Sequence variants of a minibinder against ClpS

The target is the ATP-dependent Clp protease adapter protein ClpS from Clostridiaceae.

Target sequence: MTQKTVLKQKPQLKIKPPSMYKVIIHNDDYTTMEFVVEVLIKIFEKSAVEATKIMYDVHRRGIGVAGVYVYDIAATKIMQAVKMAESSGFPLKFSMEEE

Starting binder sequence: EAISDEVTEEFFNSPIDTDEEVRAYLSRMGEKVDEAIEVYIAAGGGKSKEARNEVEFGMMLLQAAAQRFGKDNPSIYRLIMELYNKLKKALQ

Here is the predicted structure of the unmutated complex.
């Protein structure tokens, strides 16, 4: 050490907030509007009004934002939504992108 | 399109708070419901996927309206469900 060391307090740690991910729901010609709303309510915990708005966006714009989450939560919700869609016979697709 | 973007965007983006405002909105929605049914019938009663989708979207929007406006107001709820059932009957 080039100087006398004075013990005061530990350096404060800087905490970087985790990256957030948008979960994107994609339009297709086979999945019903009712099923899209059901997924948004049950998996993405949207109110009926919020789910209907997102479904409108999917219908009119080709995509909608189902929610924004930390990576592990977004990945888990996508997995649950895909399983629900497969079980119902729908080809509903999801992706995620860093916000 | 049969359910106009105007009444849809109004539902999501404008304050509609008093009973008078809700009833005025439902009157405008009712005009679009009647128009959607006319377009659906003119398109061959299901032969146009676009016309059918507009009727089905109208039904979904009215379900959302029932939750937003009709929760504690039975007369508003009945007005909304009359419009919903009109669309539902048109699909049959």
């Amino acid at each position: 050490m080039t100087q006398k060391t004075v013990l005061k307090q530990k350096p404060q740690l800087k905490i970087k907030p985790p990256s957030m991910y948008k979960v994107i729901i994609h339009n297709d010609d086979y999945t019903t509007m009712e099923f899209v709303v059901e997924v948004l309510i049950k998996i993405f915990e949207k109110s009926a009004v919020e789910a209907t708005k997102i479904m409108y966006d999917v219908h009119r714009r080709g995509i909608g934002v189902a929610g924004v989450y930390v990576y592990d939560i977004a990945a888990t919700k996508i997995m649950q939504a895909v399983k629900m869609a497969e079980s119902s016979g729908f080809p509903l697709k999801f992706s995620m992108e860093e916000e | 399109e049969a359910i106009s973007d105007e009444v849809t965007e109004e539902f999501f983006n404008s304050p509609i708070d008093t009973d008078e405002e809700v009833r005025a909105y439902l009157s405008r929605m009712g005009e679009k419901v009647d128009e959607a049914i006319e377009v659906y019938i003119a398109a061959g009663g299901g032969k146009s996927k676009e016309a059918r989708n507009e009727v089905e979207f109208g039904m979904m929007l009215l379900q959302a309206a029932a939750q937003r406006f009709g929760k504690d107001n039975p007369s508003i709820y009945r007005l909304i469900m009359e419009l919903y059932n009109k669309l539902k009957k048109a699909l049959q």

All structures and effects on binding described here are computed rather than measured.

(1) N13Q+A64K alters two helices of the starting binder, which is the first parent sequence. N13 in helix 1 grazes target K53, and A64 in helix 3 rests against target V49. Once the pair is introduced, predicted binding becomes far weaker, and the parent sequence is retained. No reliable bound arrangement emerges. Lysine may be too large for the space beside target V49, although the effects of the two edits cannot be separated.

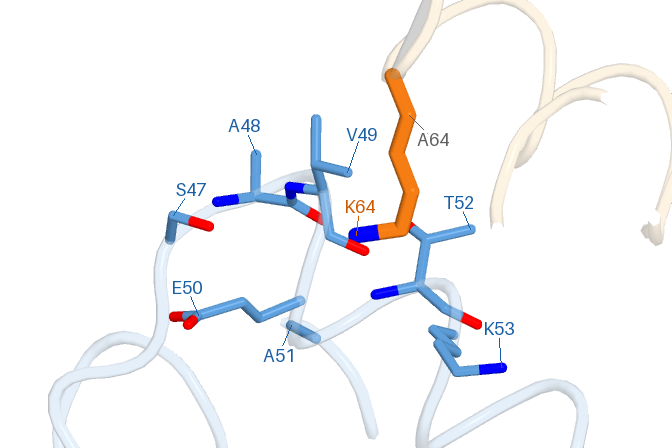
A64K overlaid on the parent pose near target V49, T52 and K53, with the old side chain gray, the new one orange and target residues blue. Each close-up shows one of several predicted models, with close polar atoms joined by dashes; the text follows the consensus of the predictions, so the two can differ.

(2) Q63R replaces a helix 3 glutamine that has no persistent contact with the target. The variant shows better predicted binding and becomes the parent sequence. R63 only brushes target E34, V37, E38 and I41, while binder Q67 gains packing against target A48 and hydrogen bonds to the backbone of target A48 and V49. The benefit may reflect both these contacts and a positive charge placed near the target glutamates.

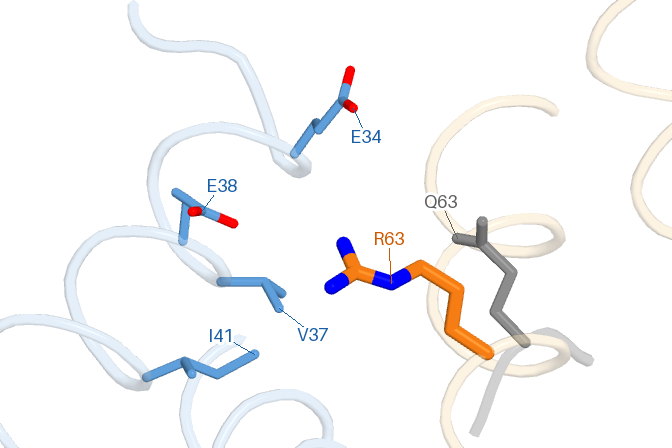
Q63R beside target E34, V37, E38 and I41.

(3) F12R+M60S replaces two hydrophobic residues. F12 in helix 1 lies against target V49, T52 and K53; M60 in helix 3 meets target M33, E34, V37 and M55, and its backbone hydrogen-bonds to target T52. For binding, the pair is predicted to be strongly detrimental, and it is dropped. The binder cannot be placed with confidence, probably because polar side chains substitute poorly for nonpolar packing at one or both sites.

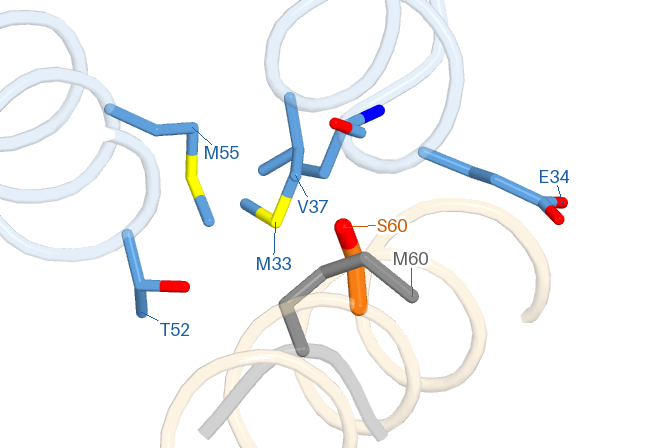
M60S overlaid on the parent pose, with target M33, E34, V37, T52 and M55.

(4) Q67E puts a negative charge on the helix 3 residue that touches target A48 and hydrogen-bonds to the backbone of target A48 and V49. The edit is computed to be affinity-enhancing and is carried forward. E67 keeps those interactions, adds a hydrogen bond to target S47 and extends its packing to target S47 and V49. Here a target loop leads into a helix, and the exposed backbone amides typical of a helix start would suit a carboxylate.

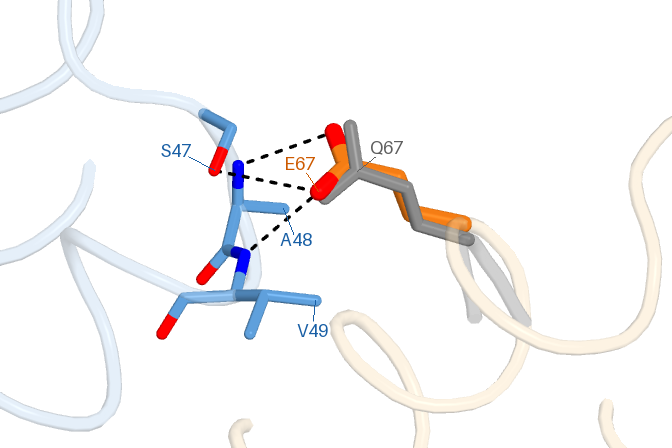
Q67E beside target S47, A48 and V49.

(5) E56W+R68I changes two helix 3 residues with marginal contacts, E56 to target M33 and R68 to target V49. The binder bearing both is predicted to fall far short of the parent sequence, which stays. W56 lies against target M33 and E34, whereas I68 makes no lasting contact. Binder F57 exchanges target M33 for T52, binder F11 loses target V49, and binder R63 loses the salt bridge it forms with target E38 in the parent sequence. The bulky indole may displace its neighbours, but removing R68 could also contribute.

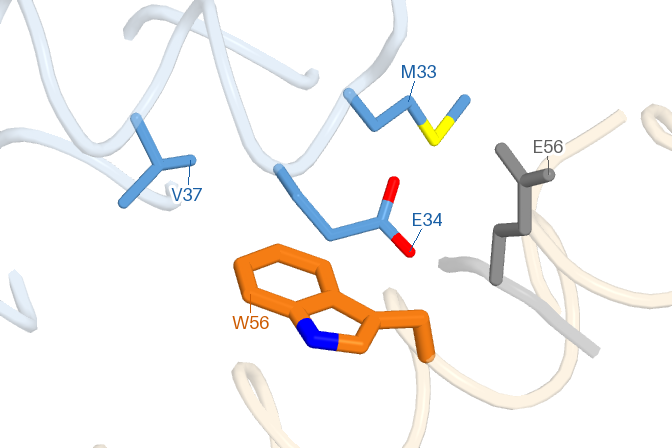
E56W beside target M33, E34 and V37.

(6) E56I+M60I places isoleucines one turn apart in helix 3, where E56 skims target M33 and M60 covers target M33, E34, V37 and M55. In the predicted ranking this design stands above the parent sequence and replaces it. I56 settles against target M33, and I60 against target M33, E34, T52 and M55, although a salt bridge from binder K49 to target D29 is lost. Compact, branched side chains plausibly fit this methionine-rich surface, but neither edit can be credited alone.

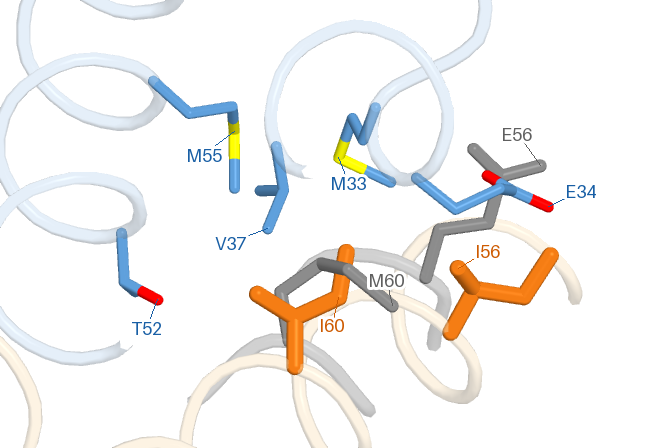
E56I+M60I beside target M33, E34, V37, T52 and M55.

(7) A64S adds a hydroxyl to the helix 3 alanine, which now sits against target V49 and T52. With this edit, the design is expected to become a much weaker binder, so alanine is kept. S64 still meets target V49 and hydrogen-bonds to target T52, but binder F11, R63 and E67 lose, respectively, packing with target V49, the salt bridge to target E38 and the hydrogen bond to target S47. Even a small polar addition at this close approach appears to unsettle the surrounding interface.

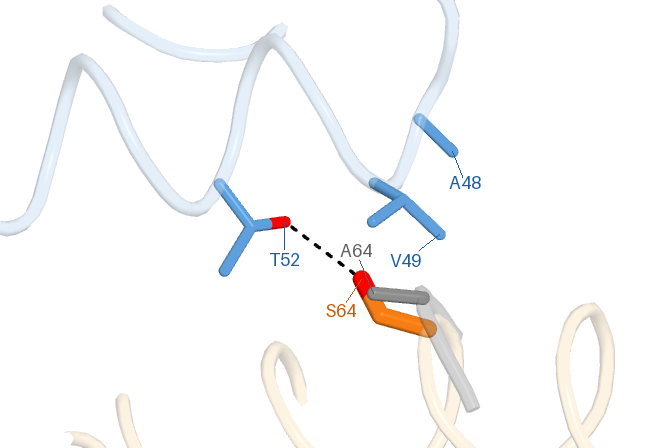
A64S beside target A48, V49 and T52.

(8) F12R, on its own, replaces the helix 1 ring that lies against target T52 and K53. The variant shows far poorer predicted binding and is set aside. No dependable complex is obtained, so new contacts cannot be assigned. Loss of aromatic packing, perhaps compounded by a positive charge next to target K53, is a likely cause. This edit could be enough to account for the result of design 3.

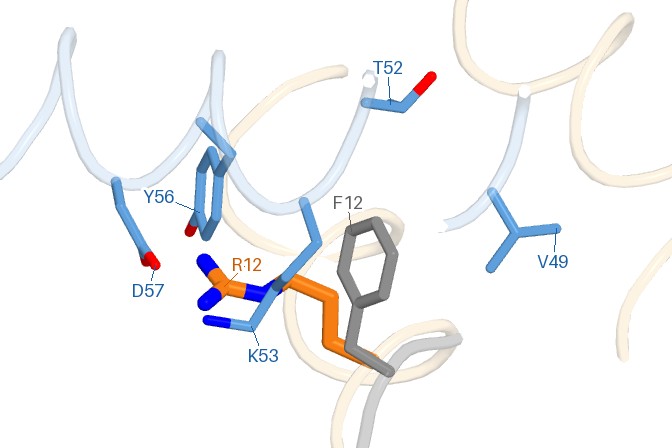
F12R overlaid on the parent pose, with target V49, T52, K53 and Y56.

(9) E1P changes the binder's first residue, which lies in a loop and makes only glancing contact with target H59. As far as modelled binding goes, the edit is about neutral, and the parent sequence is unchanged. P1 has no stable contact with the target, suggesting that the glutamate's light touch contributes little.

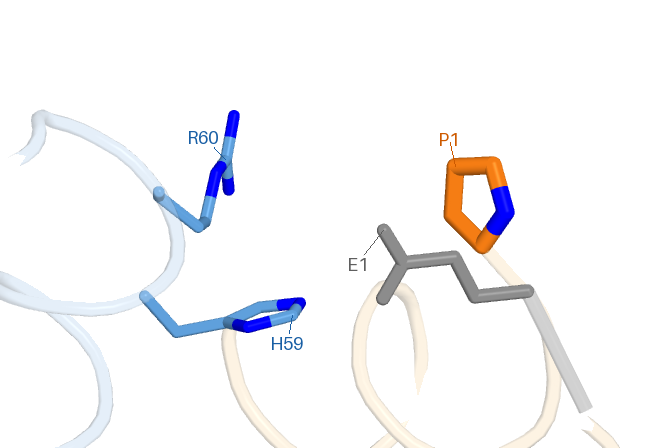
E1P with target H59 and R60.

(10) F12D+A64Y replaces the helix 1 ring contacting target T52 and K53, and the helix 3 methyl group contacting target V49 and T52. The prediction classes the pair as strongly affinity-reducing, and neither edit is kept. The bound position is too uncertain to describe. Aspartate probably cannot supply the ring's packing, and tyrosine may not fit where alanine does; either could suffice.

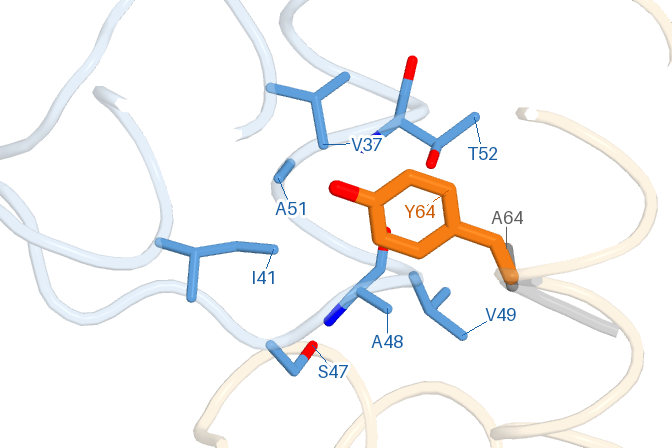
A64Y overlaid on the parent pose, with target V37, I41, A48, V49 and T52.

(11) I60M+A64M puts two methionines in helix 3, where I60 contacts target M33, E34, T52 and M55, and A64 contacts target V49 and T52. The binder bearing them is predicted to underperform the parent sequence by a wide margin and is not adopted. M64 keeps the alanine's partners, but M60 retains only target M55, and the binder shifts. Binder S4 and E54 gain polar contacts with target R60, binder F12 replaces F11 against target V49, and binder E9 loses target Y56. Since earlier parent sequences accommodate M60, added bulk at position 64 is a plausible, though unisolated, cause of the shift.

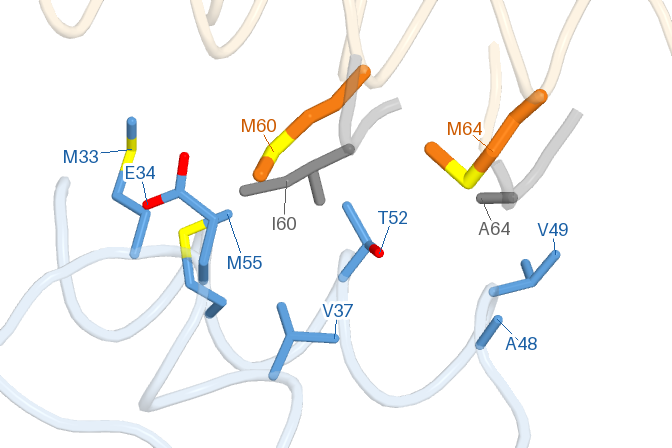
I60M+A64M beside target M33, E34, V49, T52 and M55.

(12) F12K exchanges the helix 1 phenylalanine, in contact with target T52 and K53, for lysine. Its computed standing is far below that of the parent sequence, so F12 remains. As with arginine, no credible binding geometry is found. A long, flexible, positively charged side chain apparently cannot stand in for a flat ring beside target K53.

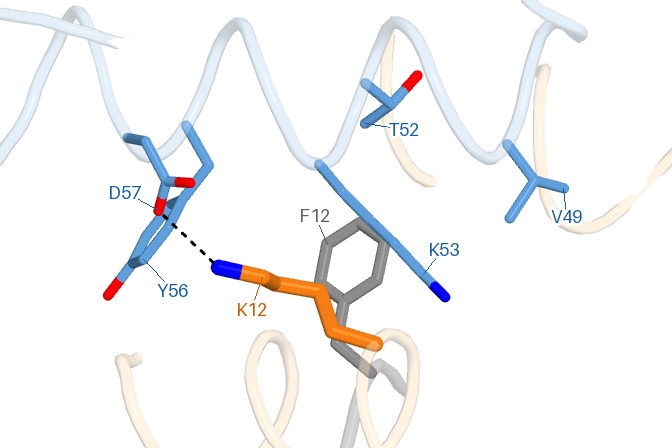
F12K overlaid on the parent pose, with target V49, T52, K53 and Y56.

(13) I56L+R63F alters helix 3 at I56, which rests on target M33, and R63, which forms a salt bridge with target E38. Once both edits are made, predicted binding becomes much weaker, and they are discarded. L56 only grazes target M33 and E34, F63 lies against target A48, and binder E67 loses its packing with target S47. Removal of the charge pair and a looser fit of leucine may both contribute.

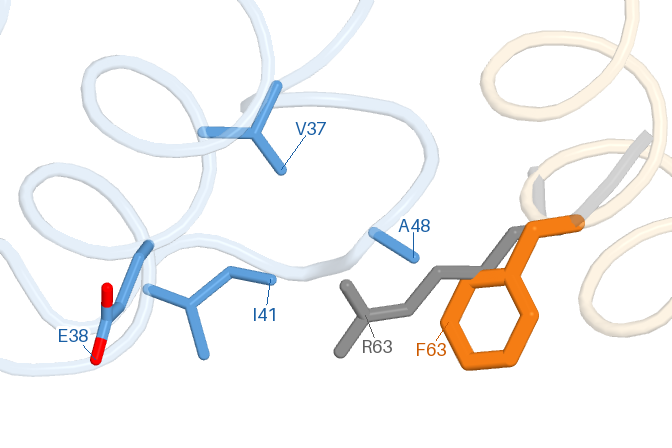
R63F with target V37, E38, I41 and A48.

(14) E1M+E67Q changes the terminal glutamate that brushes target H59 and the helix 3 glutamate that hydrogen-bonds to target S47 and the backbone of target A48 and V49. The variant shows poorer predicted binding, and the parent sequence stands. M1 gains packing against target Y56 and H59. Q67 keeps the backbone bonds but loses target S47, and binder A64 loses target T52. Reversal of the favorable edit in design 4 probably explains the decline, although E1M is not tested alone.

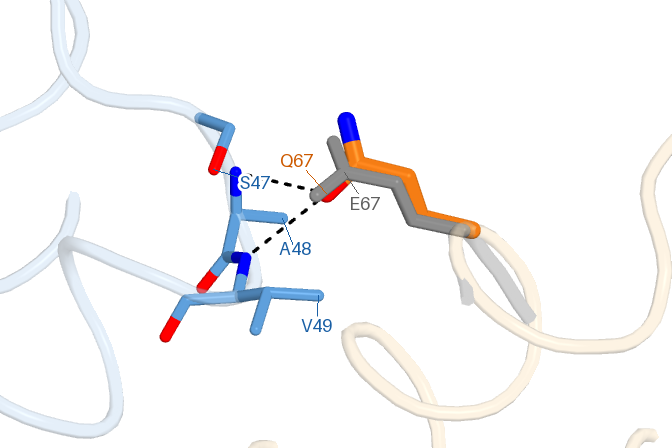
E67Q beside target S47, A48 and V49.

(15) E1F+F12Y places a ring at the N terminus, where E1 lightly touches target H59, and adds a hydroxyl to the helix 1 ring lying against target T52 and K53. For binding the target, the pair is predicted to be beneficial, and both edits enter the parent sequence. F1 packs against target M33, Y56 and H59. Y12 contacts target V49 and K53 and hydrogen-bonds to their backbone, while binder A64 loses target T52. The gain may come from broader terminal packing, from hydrogen bonding added to a preserved ring, or from both.

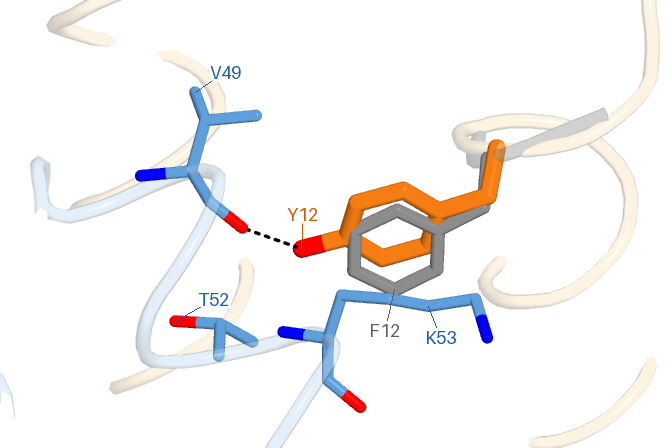
F12Y beside target V49, T52 and K53.

(16) Y12F+E67M removes the helix 1 hydroxyl bonded to the backbone of target V49 and K53, and the helix 3 carboxylate engaging target S47, A48 and V49. The pair is computed to be strongly affinity-reducing and is not carried forward. F12 returns to target T52 and K53, and M67 scarcely reaches target A48 and V49. Binder K49 gains a hydrogen bond to the backbone of target D29, but binder F11 and R63 lose their contacts with target V49 and E38, respectively. The missing hydrogen bonds are a likely cause, with each edit's share unresolved.

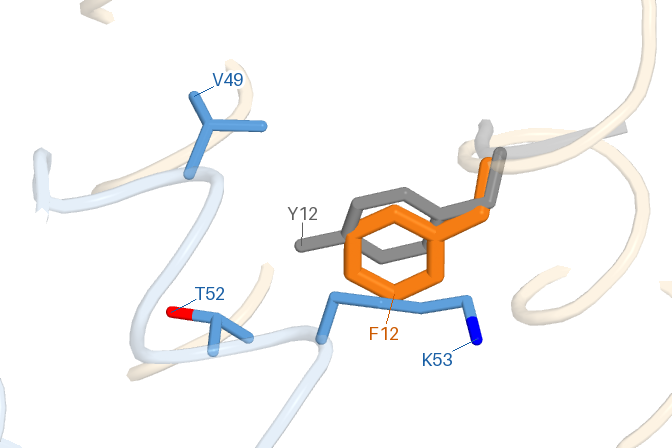
Y12F beside target V49, T52 and K53.

Design 15 ranks highest overall, with far better predicted binding than the starting sequence. It carries E1F+F12Y+E56I+M60I+Q63R+Q67E.

Final binder sequence: FAISDEVTEEFYNSPIDTDEEVRAYLSRMGEKVDEAIEVYIAAGGGKSKEARNEVIFGMILLRAAAERFGKDNPSIYRLIMELYNKLKKALQ

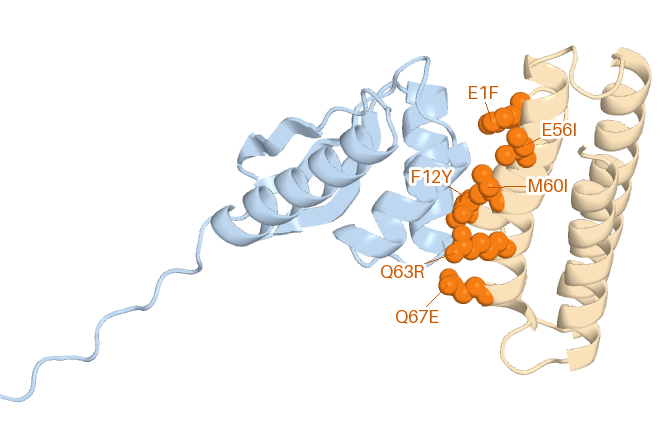
The whole final complex, with the target pale blue, the binder pale orange and side chains that differ from the start shown as orange spheres.

The predictions favor a binder that covers target M33 and M55 with hydrophobic side chains from helix 3, here I56, F57 and I60, and keeps a small alanine at position 64 against target V49. Beside this patch, they favor arginine at binder position 63, near target E38, and glutamate at position 67, hydrogen-bonded to target S47 and the adjoining backbone. In helix 1 they favor an aromatic ring at position 12, against target K53. The preferred design pairs tyrosine there with phenylalanine at position 1, which reaches target M33, Y56 and H59. Binder D5, T8 and E9 also contact target Y56, binder F11 meets target V49 and binder N53 meets target M33, but these positions, like F57, are not varied.

The predictions disfavor a charged residue at binder position 12, serine at 64 and loss of the carboxylate at 67. On the weaker evidence of paired edits, they also disfavor large residues at 64, tryptophan or leucine at 56, and phenylalanine at 63. An added local contact is not enough to improve predicted binding, and several designs that gain one fare much worse while losing packing and polar contacts elsewhere.